Shaping a nanobody against a cyclophilin-like domain

The target is a cyclophilin-like domain-containing protein from Limosilactobacillus fermentum, possibly represented here by a single domain. The binding site spans several strands and their neighbouring loops, and it mixes aromatic, aliphatic and charged side chains.

Target sequence: MKLEFNGHQYQVSLTDNATVKDIVANLPLKLTLKRYDDHEFPGELPFTPQKSEGTSTIKTGHLYYWDGWNSFVLNYKDMNIALYKVIELGVVDQPDELTRVLTEGSDTIPVTLTN

Starting nanobody: EVQLLESGGGLVQAGDSLRLSCAASGRGFRPYAMGWFRQAPGKEREFVAAITWYKGTTYYADSVKGRFTISRDNAKNTVYLQMNSLKPEDTAIYYCAANVDSDADDFEDEDEYHYWGQGTQVTVSS

Every structure and outcome below reflects a computed view of the interface, and none comes from an experiment. Numbering runs sequentially along each chain, without an antibody scheme, and residues belong to the binder unless assigned to the target. Each variant is built on and compared with the template, the best design so far.

When R27→V and Y54→H are introduced, the predicted complex is weaker. In the template, R27 of CDR1 forms a salt bridge with target D37, while Y54 of CDR2 hydrogen-bonds to target E44 and rests against target W69 and N70. The variant cannot be placed reliably, and the two effects cannot be separated.

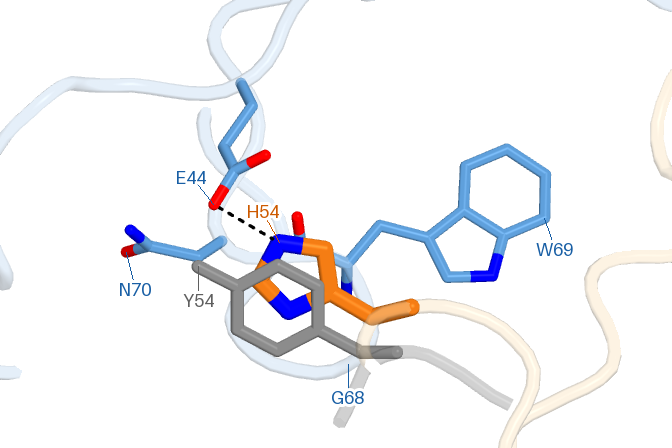
Y54→H beside target E44, W69 and N70, with the old side chain gray, the new one orange and target residues blue. In every panel, a dashed line is a polar contact in that particular model; only those that persist from model to model count as bonds in the text.

With S102→K introduced, the predicted affinity falls. S102 in CDR3 hydrogen-bonds to target D67. Lysine might seem a natural partner for aspartate, but no dependable binding geometry emerges, perhaps because it is too long for the space that serine occupies.

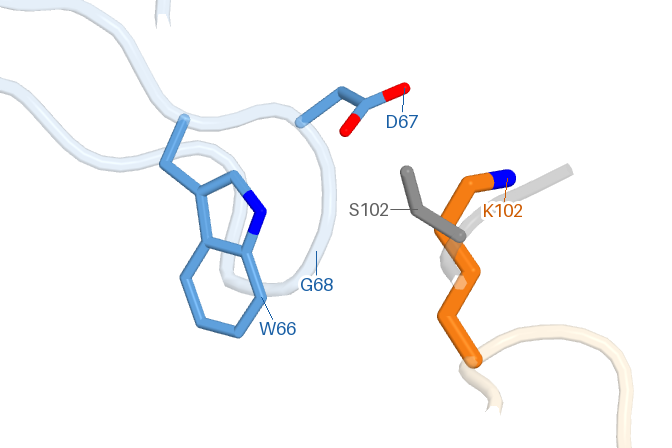
S102→K near target W66, D67 and G68.

Pairing G28→N with S102→Y is expected to make the nanobody a looser binder. The backbone of G28 in CDR1 hydrogen-bonds to target D37 and Y84, and S102 reaches target D67. Both swaps add bulk at close contacts, so crowding is plausible, although the new contacts are uncertain.

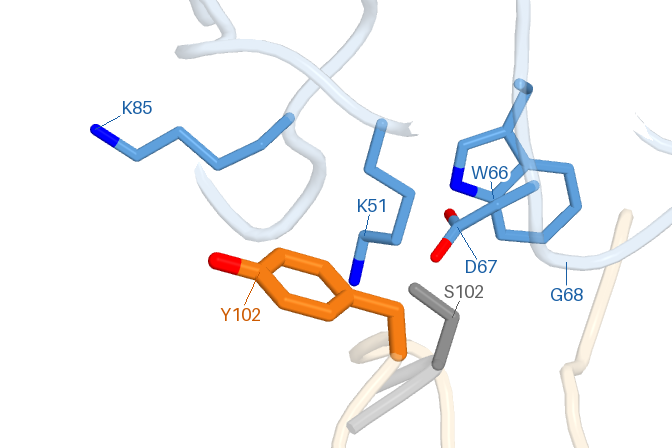
S102→Y laid onto the template's pose, near target K51, W66 and D67.

The predicted effect of Y32→L with Y115→W is that binding gets weaker. Y32 in CDR1 lies against target G68, and Y115 in CDR3 against target L83. The replacements are hydrophobic but differently shaped, and without a trustworthy pose neither can be singled out.

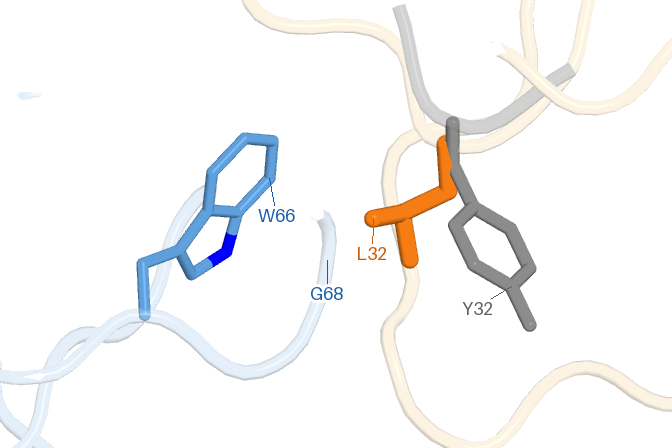
Y32→L beside target W66 and G68.

After R30→G and D105→T, the nanobody is predicted to bind tighter. R30 in CDR1 makes a salt bridge with target E40 and leans on target W66, W69 and Y84. Glycine gives these up, keeps the backbone hydrogen bond to target Y84 and adds one to target Y36. Nearby, G28 gains a backbone bond to target H39 and F29 settles against target E40, while hydrogen bonds from R27 to target D37 and from F29 to target Y36 disappear.

Removing the long arginine may let the loop seat more closely. Position 105 in CDR3 makes no lasting contact before or after, but an indirect contribution cannot be excluded. Both swaps enter the template.

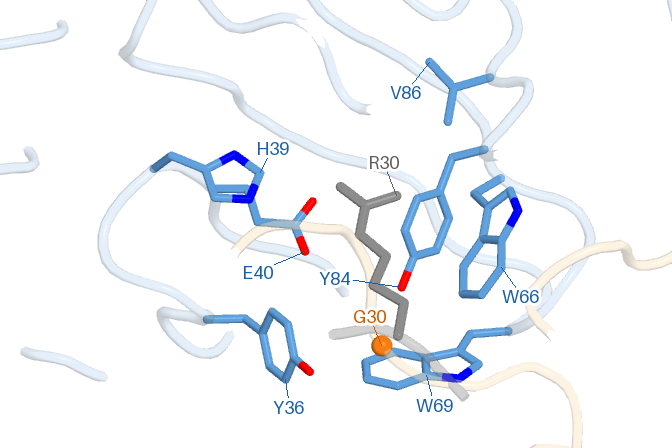
R30→G among target Y36, E40, W66, W69 and Y84.

When Y54→H is introduced alone, the modelled complex is about as tight as before. Histidine keeps the hydrogen bond to target E44 and the packing against target E44 and W69, but loses touch with target N70. Elsewhere, Y32 gains contact with target W66. A smaller polar ring seems able to do much of tyrosine's work, and the template stays unchanged.

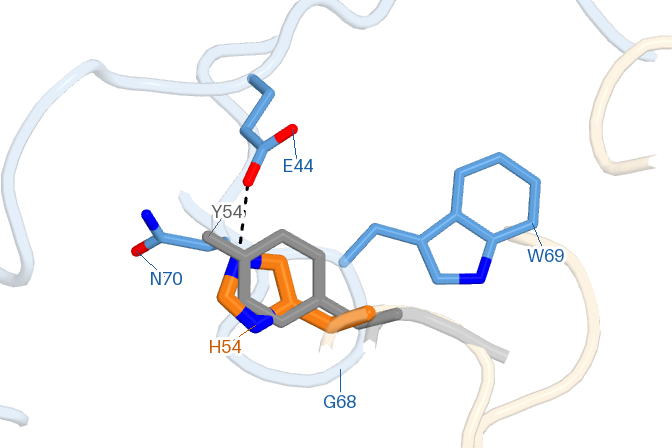
Y54→H beside target E44, W69 and N70.

With F29→L and G30→L introduced, the expected affinity falls sharply. The template's F29 sits in a largely hydrophobic pocket that includes target I58, W66, V73, I81, Y84 and V86, while the G30 backbone bonds to target Y36 and Y84. The variant finds no convincing placement. Leucine may fill the pocket less well at 29, obstruct the backbone's approach at 30, or both.

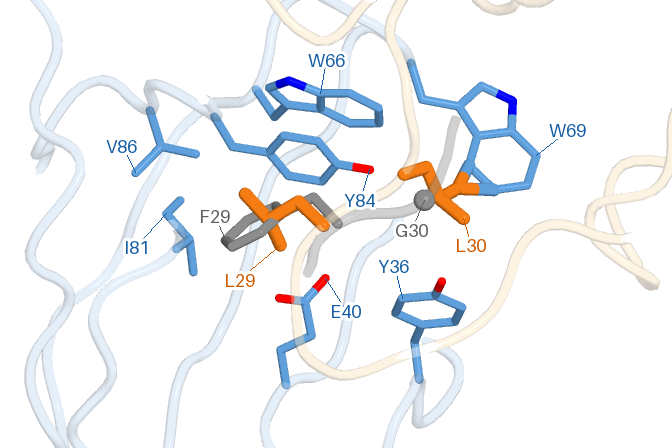
F29→L and G30→L among target Y36, W66, I81, Y84 and V86.

Combining S102→K with Y115→W is predicted to make a far looser binder than the template. The swaps alter the CDR3 residues that meet target D67 and L83, and the resulting interface is unresolved. Lysine alone is unfavourable in the starting design, so it plausibly contributes here, while tryptophan's share is unknown.

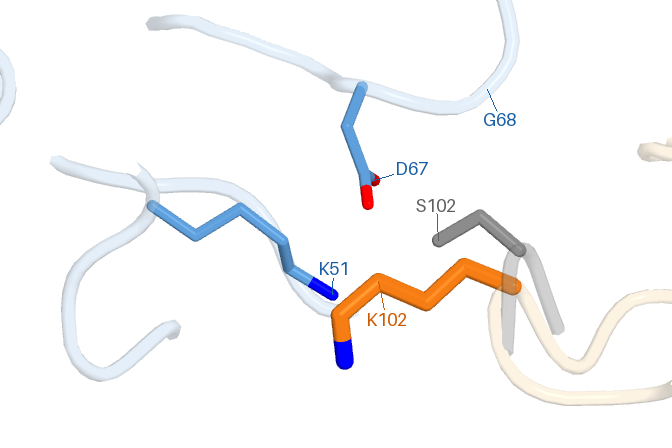
S102→K laid onto the template's pose, near target K51, D67 and G68.

The expected effect of V100→T with S102→G is that binding gets much weaker. V100 in CDR3 nestles against target L83 and Y84. Threonine has a similar shape but brings a hydroxyl to this nonpolar contact, while glycine removes the hydroxyl that can bond to target D67. Either could be costly, though the variant's position is too uncertain to tell.

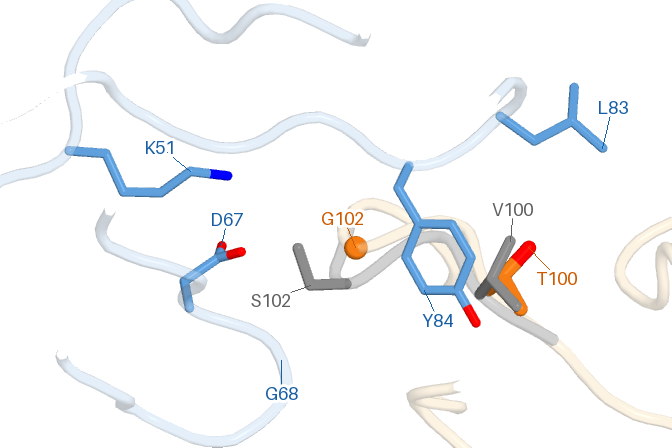
V100→T and S102→G laid onto the template's pose, near target D67, L83 and Y84.

After R27→V, the nanobody is expected to bind tighter. Arginine pairs with target D37 and touches target M79, but also lies near the positive charge of target K77. Valine instead makes backbone hydrogen bonds to target Y36 and Y84. G26 takes over from G28 in bonding to target D37, and Y32 gains contact with target W66.

Better backbone placement and relief of charge repulsion may outweigh the lost salt bridge, and V27 joins the template. The same swap belongs to an unfavourable pair in the starting design, which suggests that its value depends on the surrounding sequence.

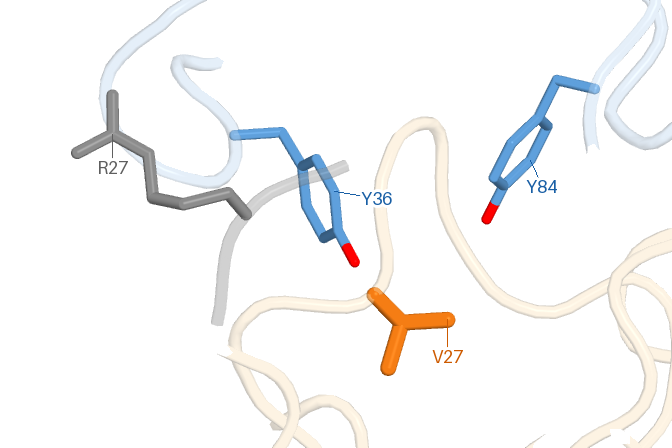
R27→V near target Y36 and Y84, with the earlier binder laid onto the new pose.

When V27→L and S102→H are introduced, the predicted complex is much weaker. L27 only grazes target Y36, D37 and Y84, losing valine's backbone bonds, and H102 touches target D67 without serine's hydrogen bond. The backbone bonds from G26 to target D37 and from P31 to target W69 also go, as does the salt bridge from D103 to target K51. New hydrogen bonds from Y32 to target W66 and D67 apparently cannot compensate for disturbances in both loops.

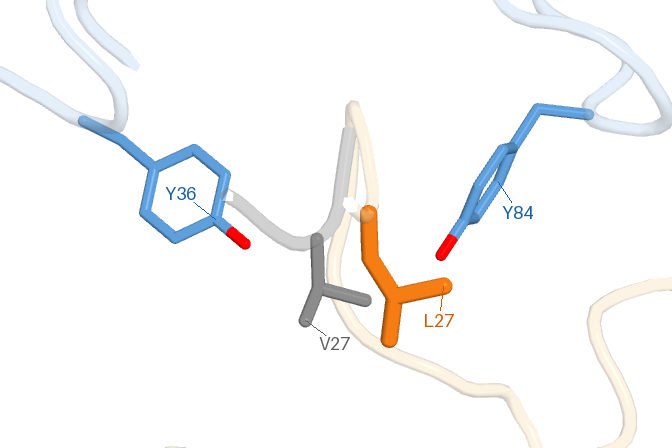
V27→L beside target Y36 and Y84.

With P31→A and Y32→R introduced, the computed affinity drops steeply. P31 meets target W69 through packing and a backbone bond, and Y32 lies against target W66 and G68. No credible pose remains. Alanine may relax a loop shape that proline holds, while arginine puts a flexible, charged group where a ring fits.

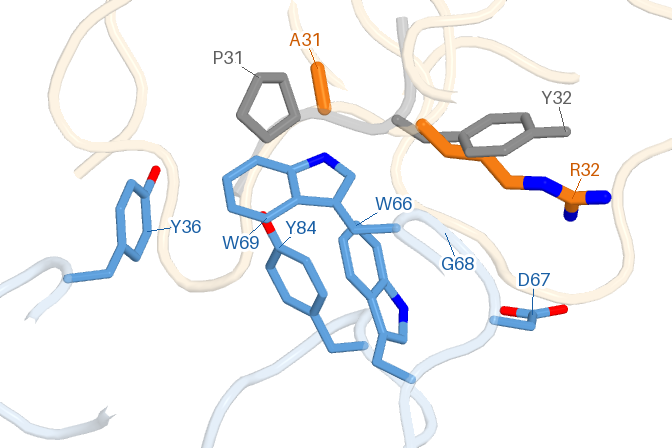
P31→A and Y32→R near target W66, G68 and W69.

Together, V27→R and G28→T are expected to make a far looser binder. V27 bonds through its backbone to target Y36 and Y84, whereas G28 only brushes the surface around target H39. The new contacts cannot be assigned. Restoring arginine undoes an earlier gain, and branched threonine may also restrict a turn that glycine allows.

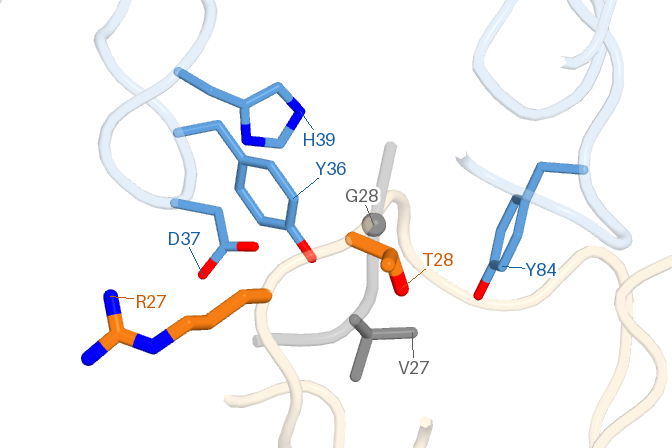
V27→R and G28→T near target Y36, D37, H39 and Y84.

The modelled effect of G30→Y with Y54→E is that binding gets much weaker. G30 bonds to target Y84, and Y54 to target E44 and N70. The variant has no well-defined pose, but two difficulties are plausible: tyrosine puts bulk back at 30, and glutamate brings a negative charge toward target E44.

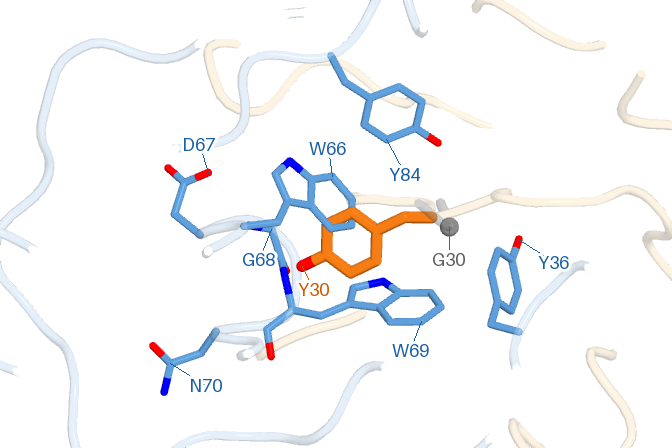
G30→Y laid onto the template's pose, among target Y36, W66, W69 and Y84.

After W53→V and Y54→H, the nanobody is predicted to bind tighter. In CDR2, valine rests on target W69 just as tryptophan does. Histidine keeps the hydrogen bond to target E44 and the packing against target E44, W69 and N70, losing only the hydrogen bond to the last. These contacts do not explain the gain. Y54→H alone is neutral on an earlier template, but W53→V is never tested alone, so the credit belongs to the pair. Both enter the template.

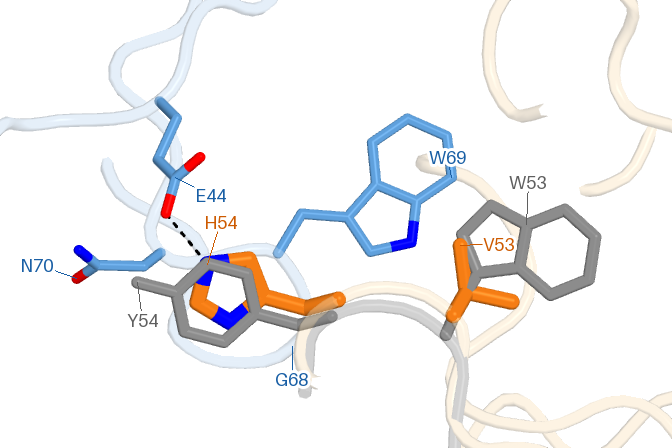
W53→V and Y54→H beside target E44, W69 and N70.

When G28→Y and P31→L are introduced, the modelled complex is much weaker. Both positions keep their backbone bonds, and Y28 adds packing against target H39, M79, I81 and Y84. Target Y36 also gains packing from V27 and a hydrogen bond from framework N77. However, V27 loses its backbone bonds to target Y36 and Y84, and F29 loses its own to target Y84. Extra side-chain contact seems a poor exchange for that backbone network.

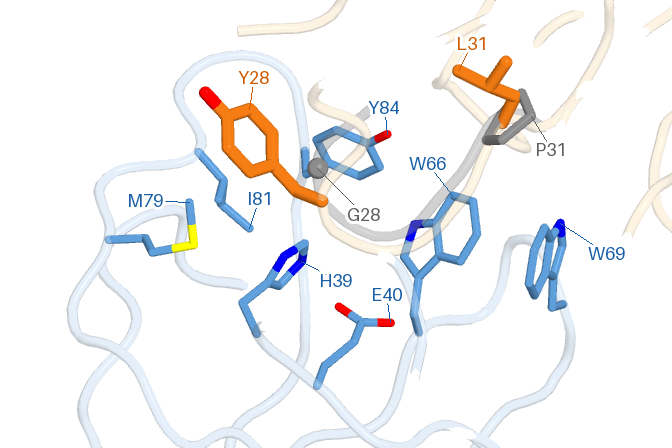
G28→Y and P31→L among target H39, W69, M79, I81 and Y84.

With G26→A and P31→I introduced, the predicted affinity falls a long way. In the template, these residues make backbone bonds to target D37 and W69, respectively, and the variant cannot be positioned with confidence. Glycine and proline have unusual backbone preferences, so replacing them may distort CDR1.

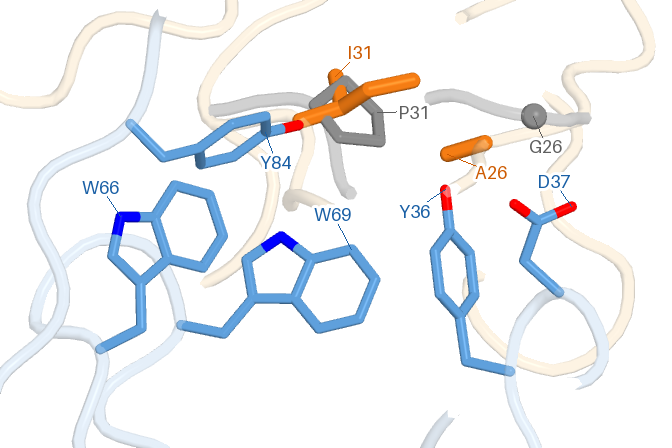
G26→A and P31→I near target Y36, D37 and W69.

Pairing V27→I with V100→I is predicted to make a far looser binder. V27 bonds to target Y36 and Y84, and V100 sits against target L83 and Y84. Each swap adds just one carbon, yet no reliable arrangement emerges, suggesting that at least one site has little room to spare.

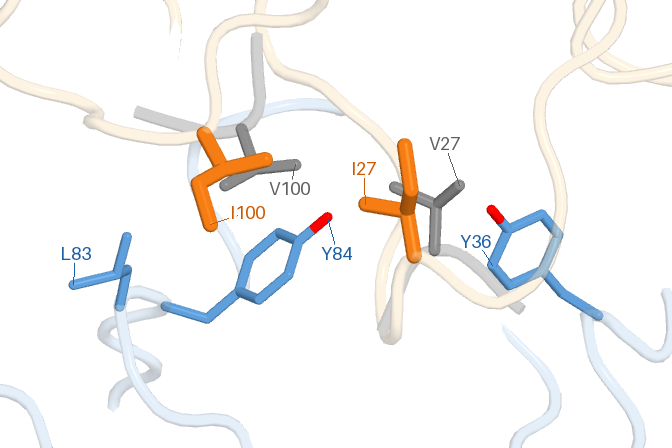
V27→I and V100→I beside target Y36, L83 and Y84.

The best design overall carries R27→V, R30→G, W53→V, Y54→H and D105→T. It is predicted to bind far better than the starting nanobody, with moderate confidence in the modelled interface.

Final nanobody: EVQLLESGGGLVQAGDSLRLSCAASGVGFGPYAMGWFRQAPGKEREFVAAITVHKGTTYYADSVKGRFTISRDNAKNTVYLQMNSLKPEDTAIYYCAANVDSDATDFEDEDEYHYWGQGTQVTVSS

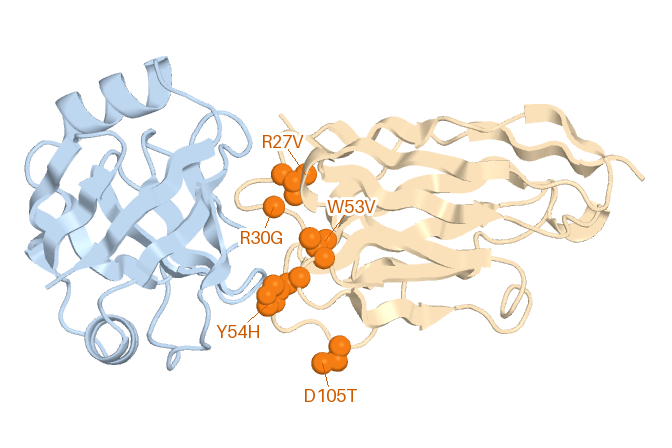
The whole final complex, with the target pale blue, the binder pale orange and the side chains that differ from the start as orange spheres.

For this target, the predictions favor a compact CDR1 whose backbone can hydrogen-bond to target Y36, D37, H39, W69 and Y84. That means glycines at 26, 28 and 30, valine at 27 and proline at 31, with the ring of F29 in the hydrophobic pocket and that of Y32 against target W66 and G68. In CDR2 they favor a modest hydrophobic side chain at 53 on target W69, together with a polar ring at 54 that bonds to target E44. In CDR3, V100, H114 and Y115 cover target L83, a small hydroxyl at 102 reaches target D67, and acidic D103 pairs with target K51.

The predictions discourage added bulk at the CDR1 glycines, larger residues at 27 or 102, departures from valine at 100 and an acid at 54, although much of this evidence comes from paired swaps. Above all, they favor preserving the close backbone fit of CDR1, even at the cost of a salt bridge or extra packing.